The surface covered by this nanobody belongs to a bacterial four helix bundle protein. It spans two helical stretches, where a phenylalanine and a leucine lie among lysines, glutamates and neutral polar residues.

Target sequence: MTFPFEQLEVWRRSVSFAEKLLSFADQKIDRKDAFSLGEQLRRAVISISNNIAEGGGRNNRKEKKYFYNIARGSVYEVVSLLEICKRRGYLEQGGHATLYRDAEEIARMLSGLMNSAS

Starting nanobody: QVQLQESGGGLVQTGGSLRLSCKASGRTSDVYNMAWSRQAPGKQREFVASIYLSLGLTYYSGSVKGRFTVSRDNAKETVYLQMNDLKPEDSAVYYCAAAPYFSVSVSPDDFAYWGRGTQVTVSS

The binder's CDR2 loop initially lies across target residues from Lys20 to Lys28 and from Gly95 to Leu99, while CDR3 meets target Glu19 and Lys20. Numbering is sequential along each chain, and every mutation is made in the parent sequence, the best binder so far. All structures and outcomes here are computed predictions rather than measurements.

## Step 1: Positions 52, 54, 56 and 59

The binder with tyrosine 52 to arginine, serine 54 to lysine, glycine 56 to aspartate and tyrosine 59 to leucine should bind much less avidly than the parent sequence, by prediction. The original CDR2 residues touch target Lys20, Thr98, Lys28 and Ser23, respectively. The variant cannot be placed reliably, and no single mutation can be blamed.

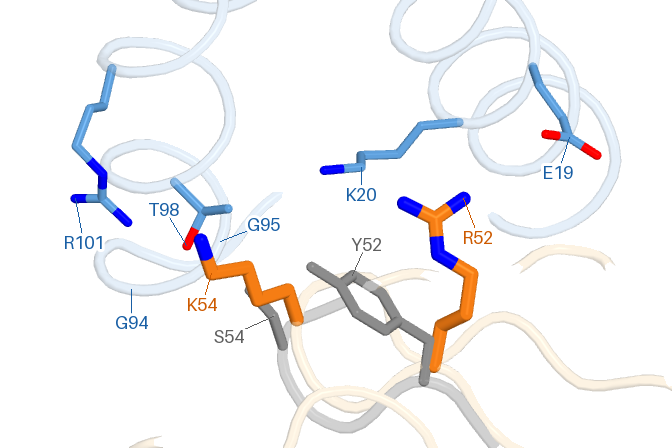
Binder Lys54 and Arg52 overlaid on the parent pose (old side chains gray, new orange), with target Lys20 and Thr98 among the residues in blue. In every panel, a dashed line is a polar contact in that particular model; the discussion ignores those that don't recur across predictions.

## Step 2: Positions 58 and 104

With threonine 58 to tyrosine and valine 104 to tyrosine in place, predicted binding is much weaker. In the parent sequence, the Thr58 backbone hydrogen-bonds to target Gln27, and Val104 in CDR3 rests against target Glu19. Two large rings may be hard to accommodate, although no dependable structure shows this.

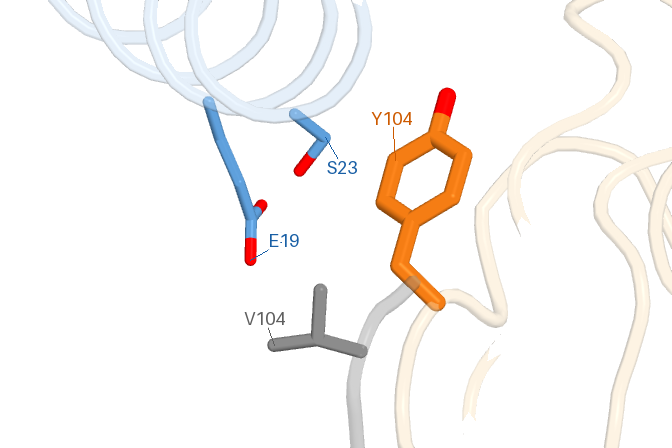
Valine 104 to tyrosine, overlaid on the parent pose beside target Glu19 and Ser23.

## Step 3: Positions 32 and 55

Compared with the parent sequence, the binder carrying tyrosine 32 to glutamate and leucine 55 to isoleucine shows a gain in predicted affinity. Residue 55 keeps target Lys20 and Leu99 and exchanges Gly95 for Phe24, while binder Ser54 loses its hydrogen bond to target Thr98. Isoleucine's branching may suit this nonpolar patch. Residue 32, in CDR1, makes no lasting contact in either form, but could still contribute. Both mutations are kept.

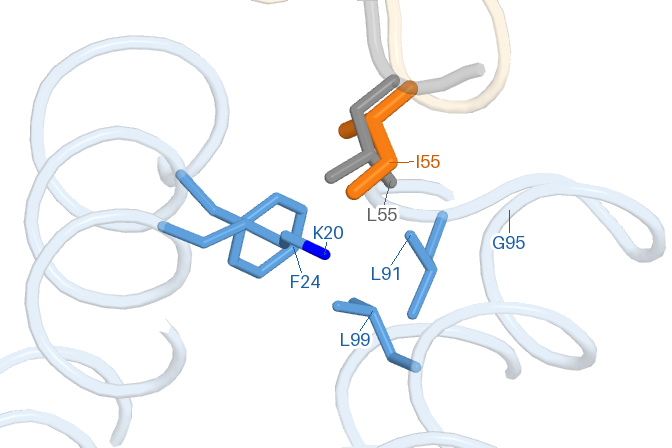
Leucine 55 to isoleucine, with target Lys20, Phe24, Gly95 and Leu99.

## Step 4: Positions 57 and 102

The binder with leucine 57 to tyrosine and phenylalanine 102 to glycine is expected to bind far less avidly. Leu57 ordinarily nestles among target Ser23, Phe24, Gln27 and Lys28, while Phe102 in CDR3 covers target Glu19 and Lys20. Crowding one site and emptying the other could explain why no convincing complex emerges.

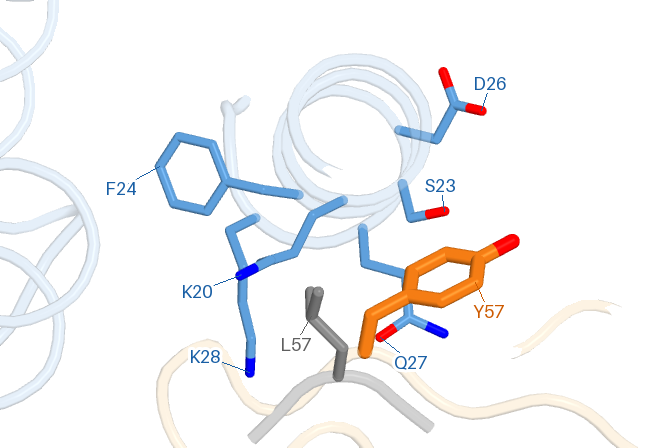
Leucine 57 to tyrosine, with target Ser23, Phe24, Gln27 and Lys28.

## Step 5: Positions 54, 59, 104 and 109

With serine 54 to alanine, tyrosine 59 to phenylalanine, valine 104 to proline and aspartate 109 to serine, modelled binding is stronger. Ala54 and Pro104 preserve packing against target Thr98 and Glu19, and Phe59 rests on target Ser23 where tyrosine made a hydrogen bond. Residue 109 has no stable contact before or after. Binder Ile55 gains target Gly95 but loses Lys20 and Leu99. The hydroxyls at 54 and 59 seem dispensable, though the contacts do not explain the gain. All four mutations carry forward.

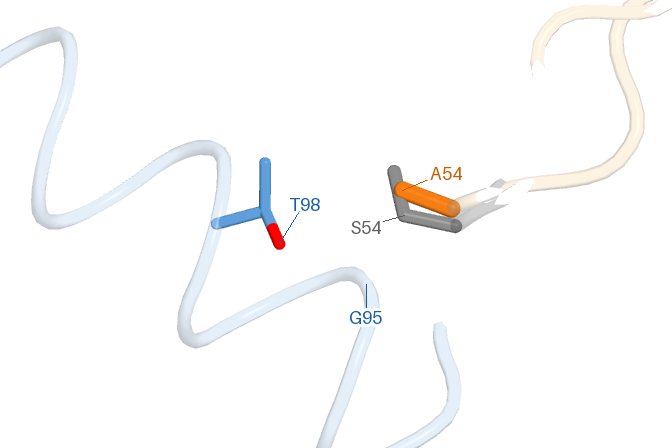
Serine 54 to alanine, beside target Gly95 and Thr98.

## Step 6: Positions 55 to 58

The binder carrying isoleucine 55 to leucine, glycine 56 to phenylalanine, leucine 57 to phenylalanine and threonine 58 to arginine shows a large loss of computed affinity. In the parent sequence, this segment packs around target Phe24 and makes backbone hydrogen bonds to target Gln27 and Lys28. The variant has no reliable placement, perhaps because three larger side chains prevent so close an approach.

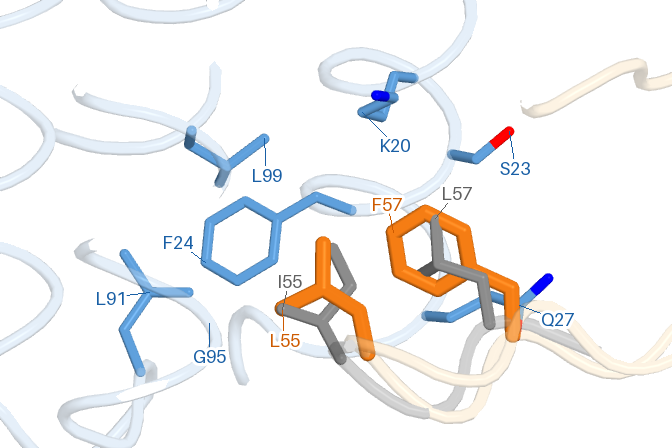
Leucine 57 to phenylalanine and isoleucine 55 to leucine, near target Phe24, Gln27 and Leu99.

## Step 7: Positions 59 and 102

The binder with phenylalanine 59 to tyrosine and phenylalanine 102 to glutamate is predicted to bind less avidly. Tyr59 restores the hydrogen bond to target Ser23, but Glu102 loses hold of target Glu19 and Lys20. The likelier cause is replacing a ring that covers those side chains with a carboxylate that the target's glutamate could repel.

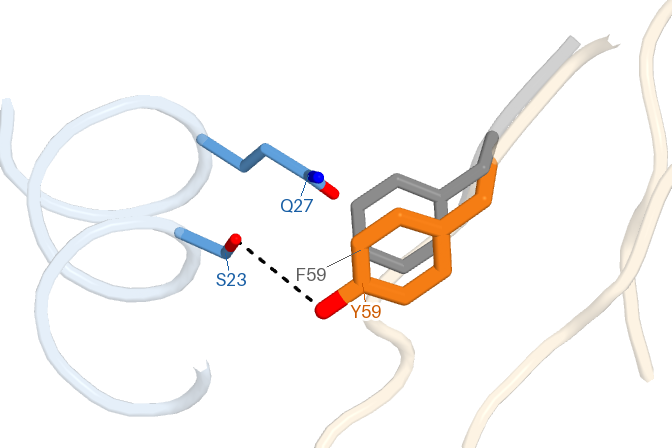
Phenylalanine 59 to tyrosine, beside target Ser23 and Gln27.

## Step 8: Positions 56 and 59

With glycine 56 to arginine and phenylalanine 59 to leucine in place, predicted binding is much weaker. Arg56 loses the backbone hydrogen bond to target Lys28, possibly through charge repulsion, and only grazes the surface. Leu59 leaves target Ser23. Binder Tyr52 also loses a hydrogen bond to target Lys20, and Ile55 leaves target Phe24. Binder Glu32 gains a salt bridge to target Lys20 but approaches the target's like-charged Asp102.

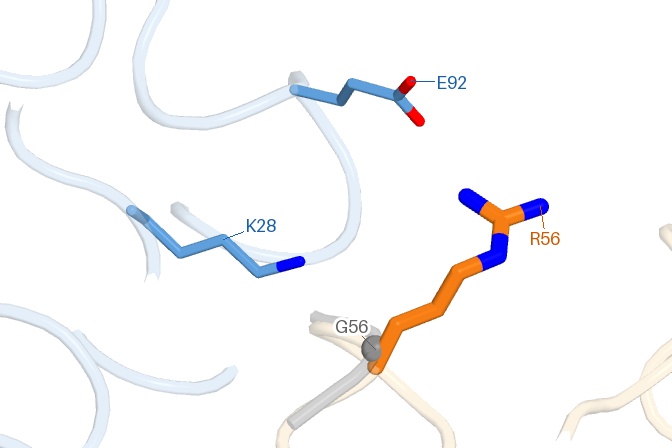
Glycine 56 to arginine, with target Lys28 and Glu92.

## Step 9: Positions 33 and 56

Relative to the parent sequence, asparagine 33 to threonine with glycine 56 to aspartate brings a gain in predicted affinity. Asp56 keeps the backbone hydrogen bond to target Lys28, and binder Ile55 regains target Leu99. A negative charge near the lysine may help, although no salt bridge appears. Residue 33 in CDR1 makes no persistent contact either way, but its effect cannot be separated. Both mutations are retained.

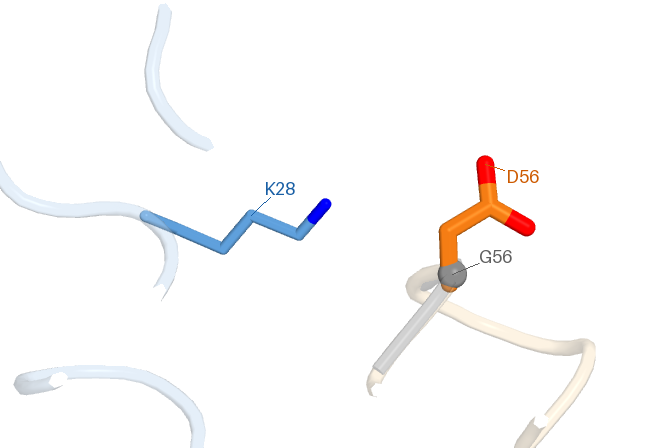
Glycine 56 to aspartate, beside target Lys28.

## Step 10: Positions 56, 57, 58 and 104

The binder with aspartate 56 to glutamate, leucine 57 to glutamine, threonine 58 to glutamate and proline 104 to histidine is expected to bind far less avidly. No trustworthy complex shows what becomes of the contacts with target Glu19, Gln27 and Lys28. One plausible cost is a polar amide replacing Leu57, which now touches target Lys20 as well as the patch around Phe24.

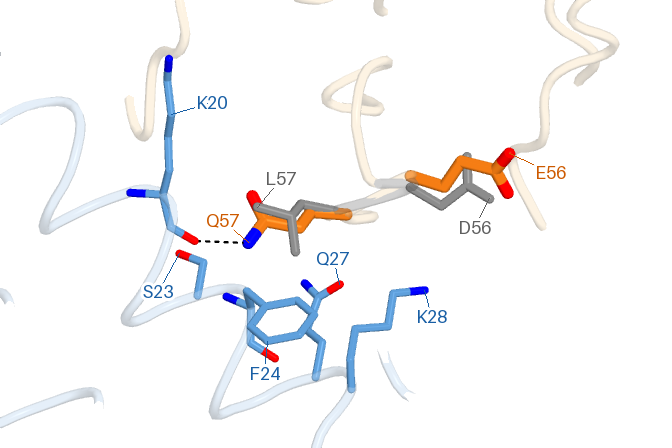
Leucine 57 to glutamine and aspartate 56 to glutamate, near target Phe24 and Lys28.

## Step 11: Positions 52 and 58

With tyrosine 52 to leucine and threonine 58 to glutamine, computed binding is weaker. Leu52 still touches target Lys20 but lacks tyrosine's hydrogen bond, whereas Gln58 preserves the backbone bond to target Gln27. This suggests a cost at position 52 that new salt bridges, from binder Glu32 and Asp56 to target Lys20 and Lys28, do not repay.

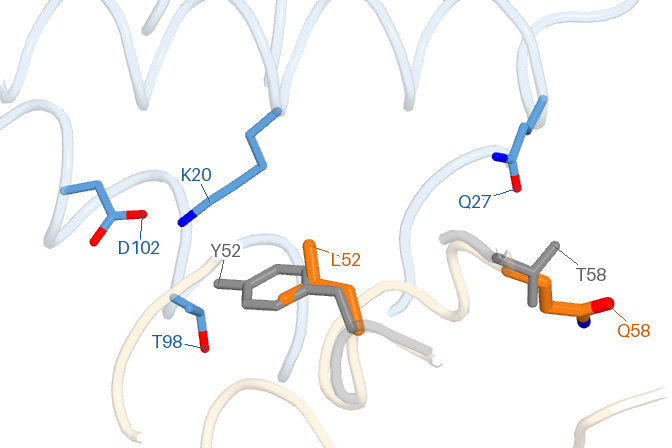
Tyrosine 52 to leucine and threonine 58 to glutamine, with target Lys20 and Gln27.

## Step 12: Positions 56 and 57

The binder carrying aspartate 56 to glutamate and leucine 57 to methionine shows a loss of modelled affinity. Glu56 maintains the backbone bond to target Lys28, but Met57 gives up leucine's packing against that lysine. Since charge and nonpolar character are conserved, side-chain length and shape probably matter.

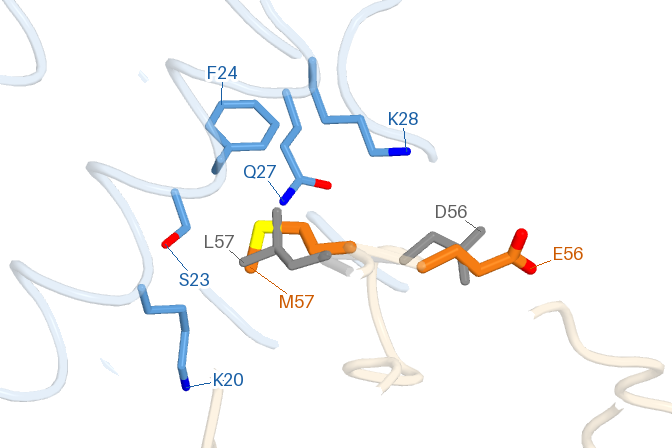
Leucine 57 to methionine and aspartate 56 to glutamate, near target Phe24 and Lys28.

## Step 13: Positions 57 and 102

The binder with leucine 57 to isoleucine and phenylalanine 102 to leucine is predicted to bind much less avidly. Residue 57 loses target Lys20, and residue 102 loses target Glu19. Binder Tyr52 also drops its hydrogen bond to target Lys20, and Ile55 leaves target Phe24, suggesting that modest changes of shape unsettle neighboring contacts.

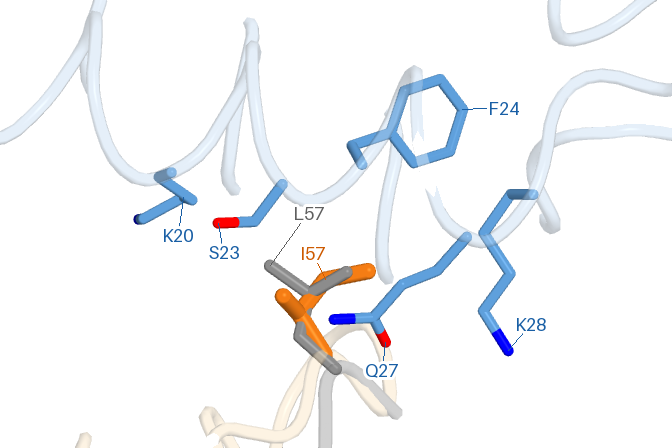
Leucine 57 to isoleucine, with target Lys20, Phe24 and Lys28.

## Step 14: Positions 52 and 104

With tyrosine 52 to alanine and proline 104 to alanine in place, predicted binding is weaker. Ala52 no longer reaches target Lys20, and Ala104 merely brushes target Glu19. Binder Glu32 and Ile55 engage that lysine instead, with Ile55 leaving target Phe24. These adjustments apparently cannot replace the missing rings.

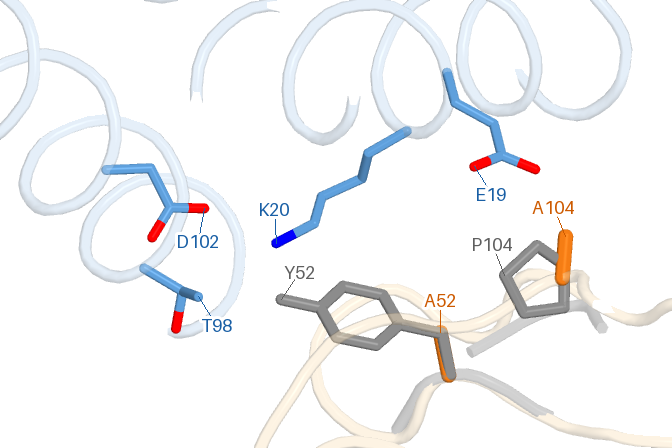
Tyrosine 52 and proline 104 to alanine, beside target Glu19 and Lys20.

## Step 15: Positions 57 and 104

Against the parent sequence, the binder carrying leucine 57 to asparagine and proline 104 to serine shows a large loss of predicted affinity. Asn57 hydrogen-bonds to the backbone of target Lys20, and Ser104 adds a hydrogen bond to target Glu19. However, residue 57 stops packing against target Lys20, Phe24 and Lys28. Polar groups must shed water to pair up, so the new bonds probably offer little compensation.

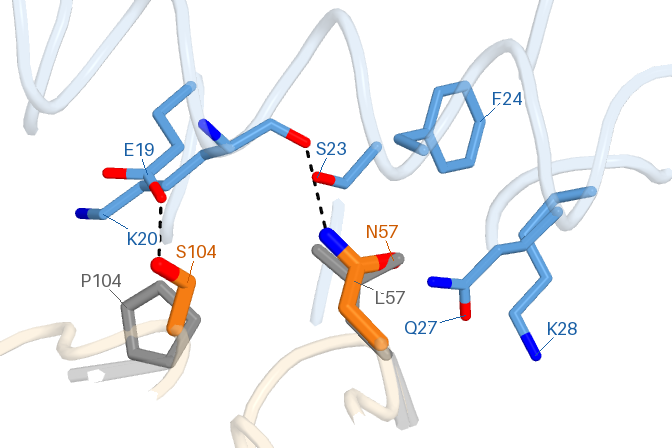
Leucine 57 to asparagine and proline 104 to serine, with target Glu19, Lys20 and Phe24.

## Step 16: Positions 57 and 102

The binder with leucine 57 to aspartate and phenylalanine 102 to histidine is expected to bind far less avidly. Its placement is uncertain. Burying a charge beside target Phe24 would probably be costly, and a more polar ring may cover target Glu19 and Lys20 less well.

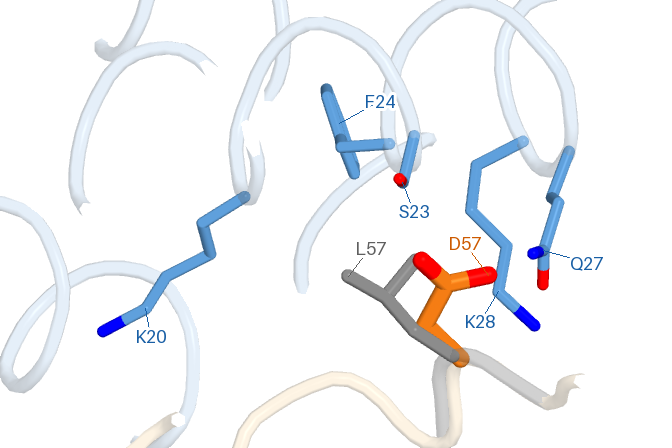
Leucine 57 to aspartate, overlaid on the parent pose near target Phe24 and Gln27.

## Step 17: Positions 57 and 102

With leucine 57 to serine and phenylalanine 102 to alanine, modelled binding is much weaker. Ser57 trades leucine's broad packing for a hydrogen bond to target Ser23. Ala102 keeps target Lys20 and bonds through its backbone to target Ser16, but loses target Glu19, to which binder Tyr52 redirects its hydrogen bond. Again, polar contacts seem a poor substitute for nonpolar surface.

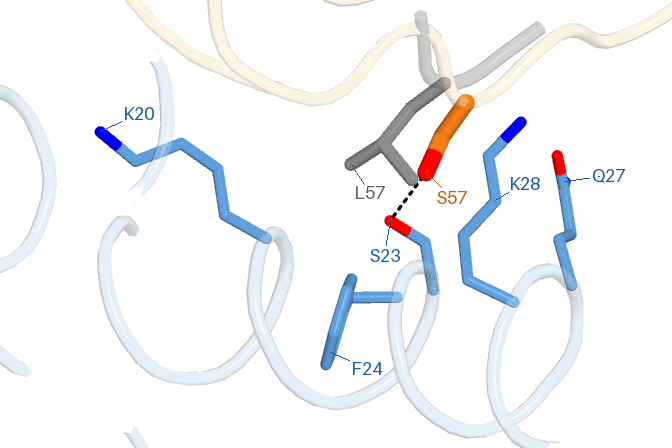
Leucine 57 to serine, with target Lys20, Ser23 and Phe24.

## The resulting interface

The best design comes from step 9, includes the mutations of steps 3 and 5, and is predicted to bind much more strongly than the starting nanobody.

Final sequence: QVQLQESGGGLVQTGGSLRLSCKASGRTSDVETMAWSRQAPGKQREFVASIYLAIDLTFYSGSVKGRFTVSRDNAKETVYLQMNDLKPEDSAVYYCAAAPYFSPSVSPSDFAYWGRGTQVTVSS

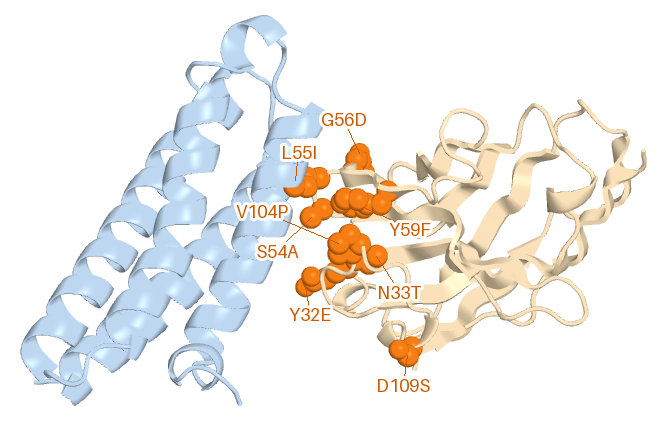
The final complex, with the target pale blue, the binder pale orange and side chains differing from the start as orange spheres.

The predictions favor a binder whose CDR2 fits branched nonpolar side chains around target Phe24, with leucine at 57 and isoleucine at 55. Beside them, binder Asp56 and Thr58 make backbone hydrogen bonds to target Lys28 and Gln27. Aromatic residues are preferred around target Lys20, where binder Tyr52 supplies packing and a hydrogen bond, and Phe102 also covers target Glu19. At the margins, binder Ala54, Phe59 and Pro104 offer nonpolar contact to target Thr98, Ser23 and Glu19.

The predictions disfavor polar, aromatic or differently shaped aliphatic residues at binder position 57, replacement of Tyr52 or Phe102, and larger side chains at 56 and 58. Because mutations always come in groups here, each preference remains an inference. Together they favor preserving close packing over trading it for extra hydrogen bonds or salt bridges.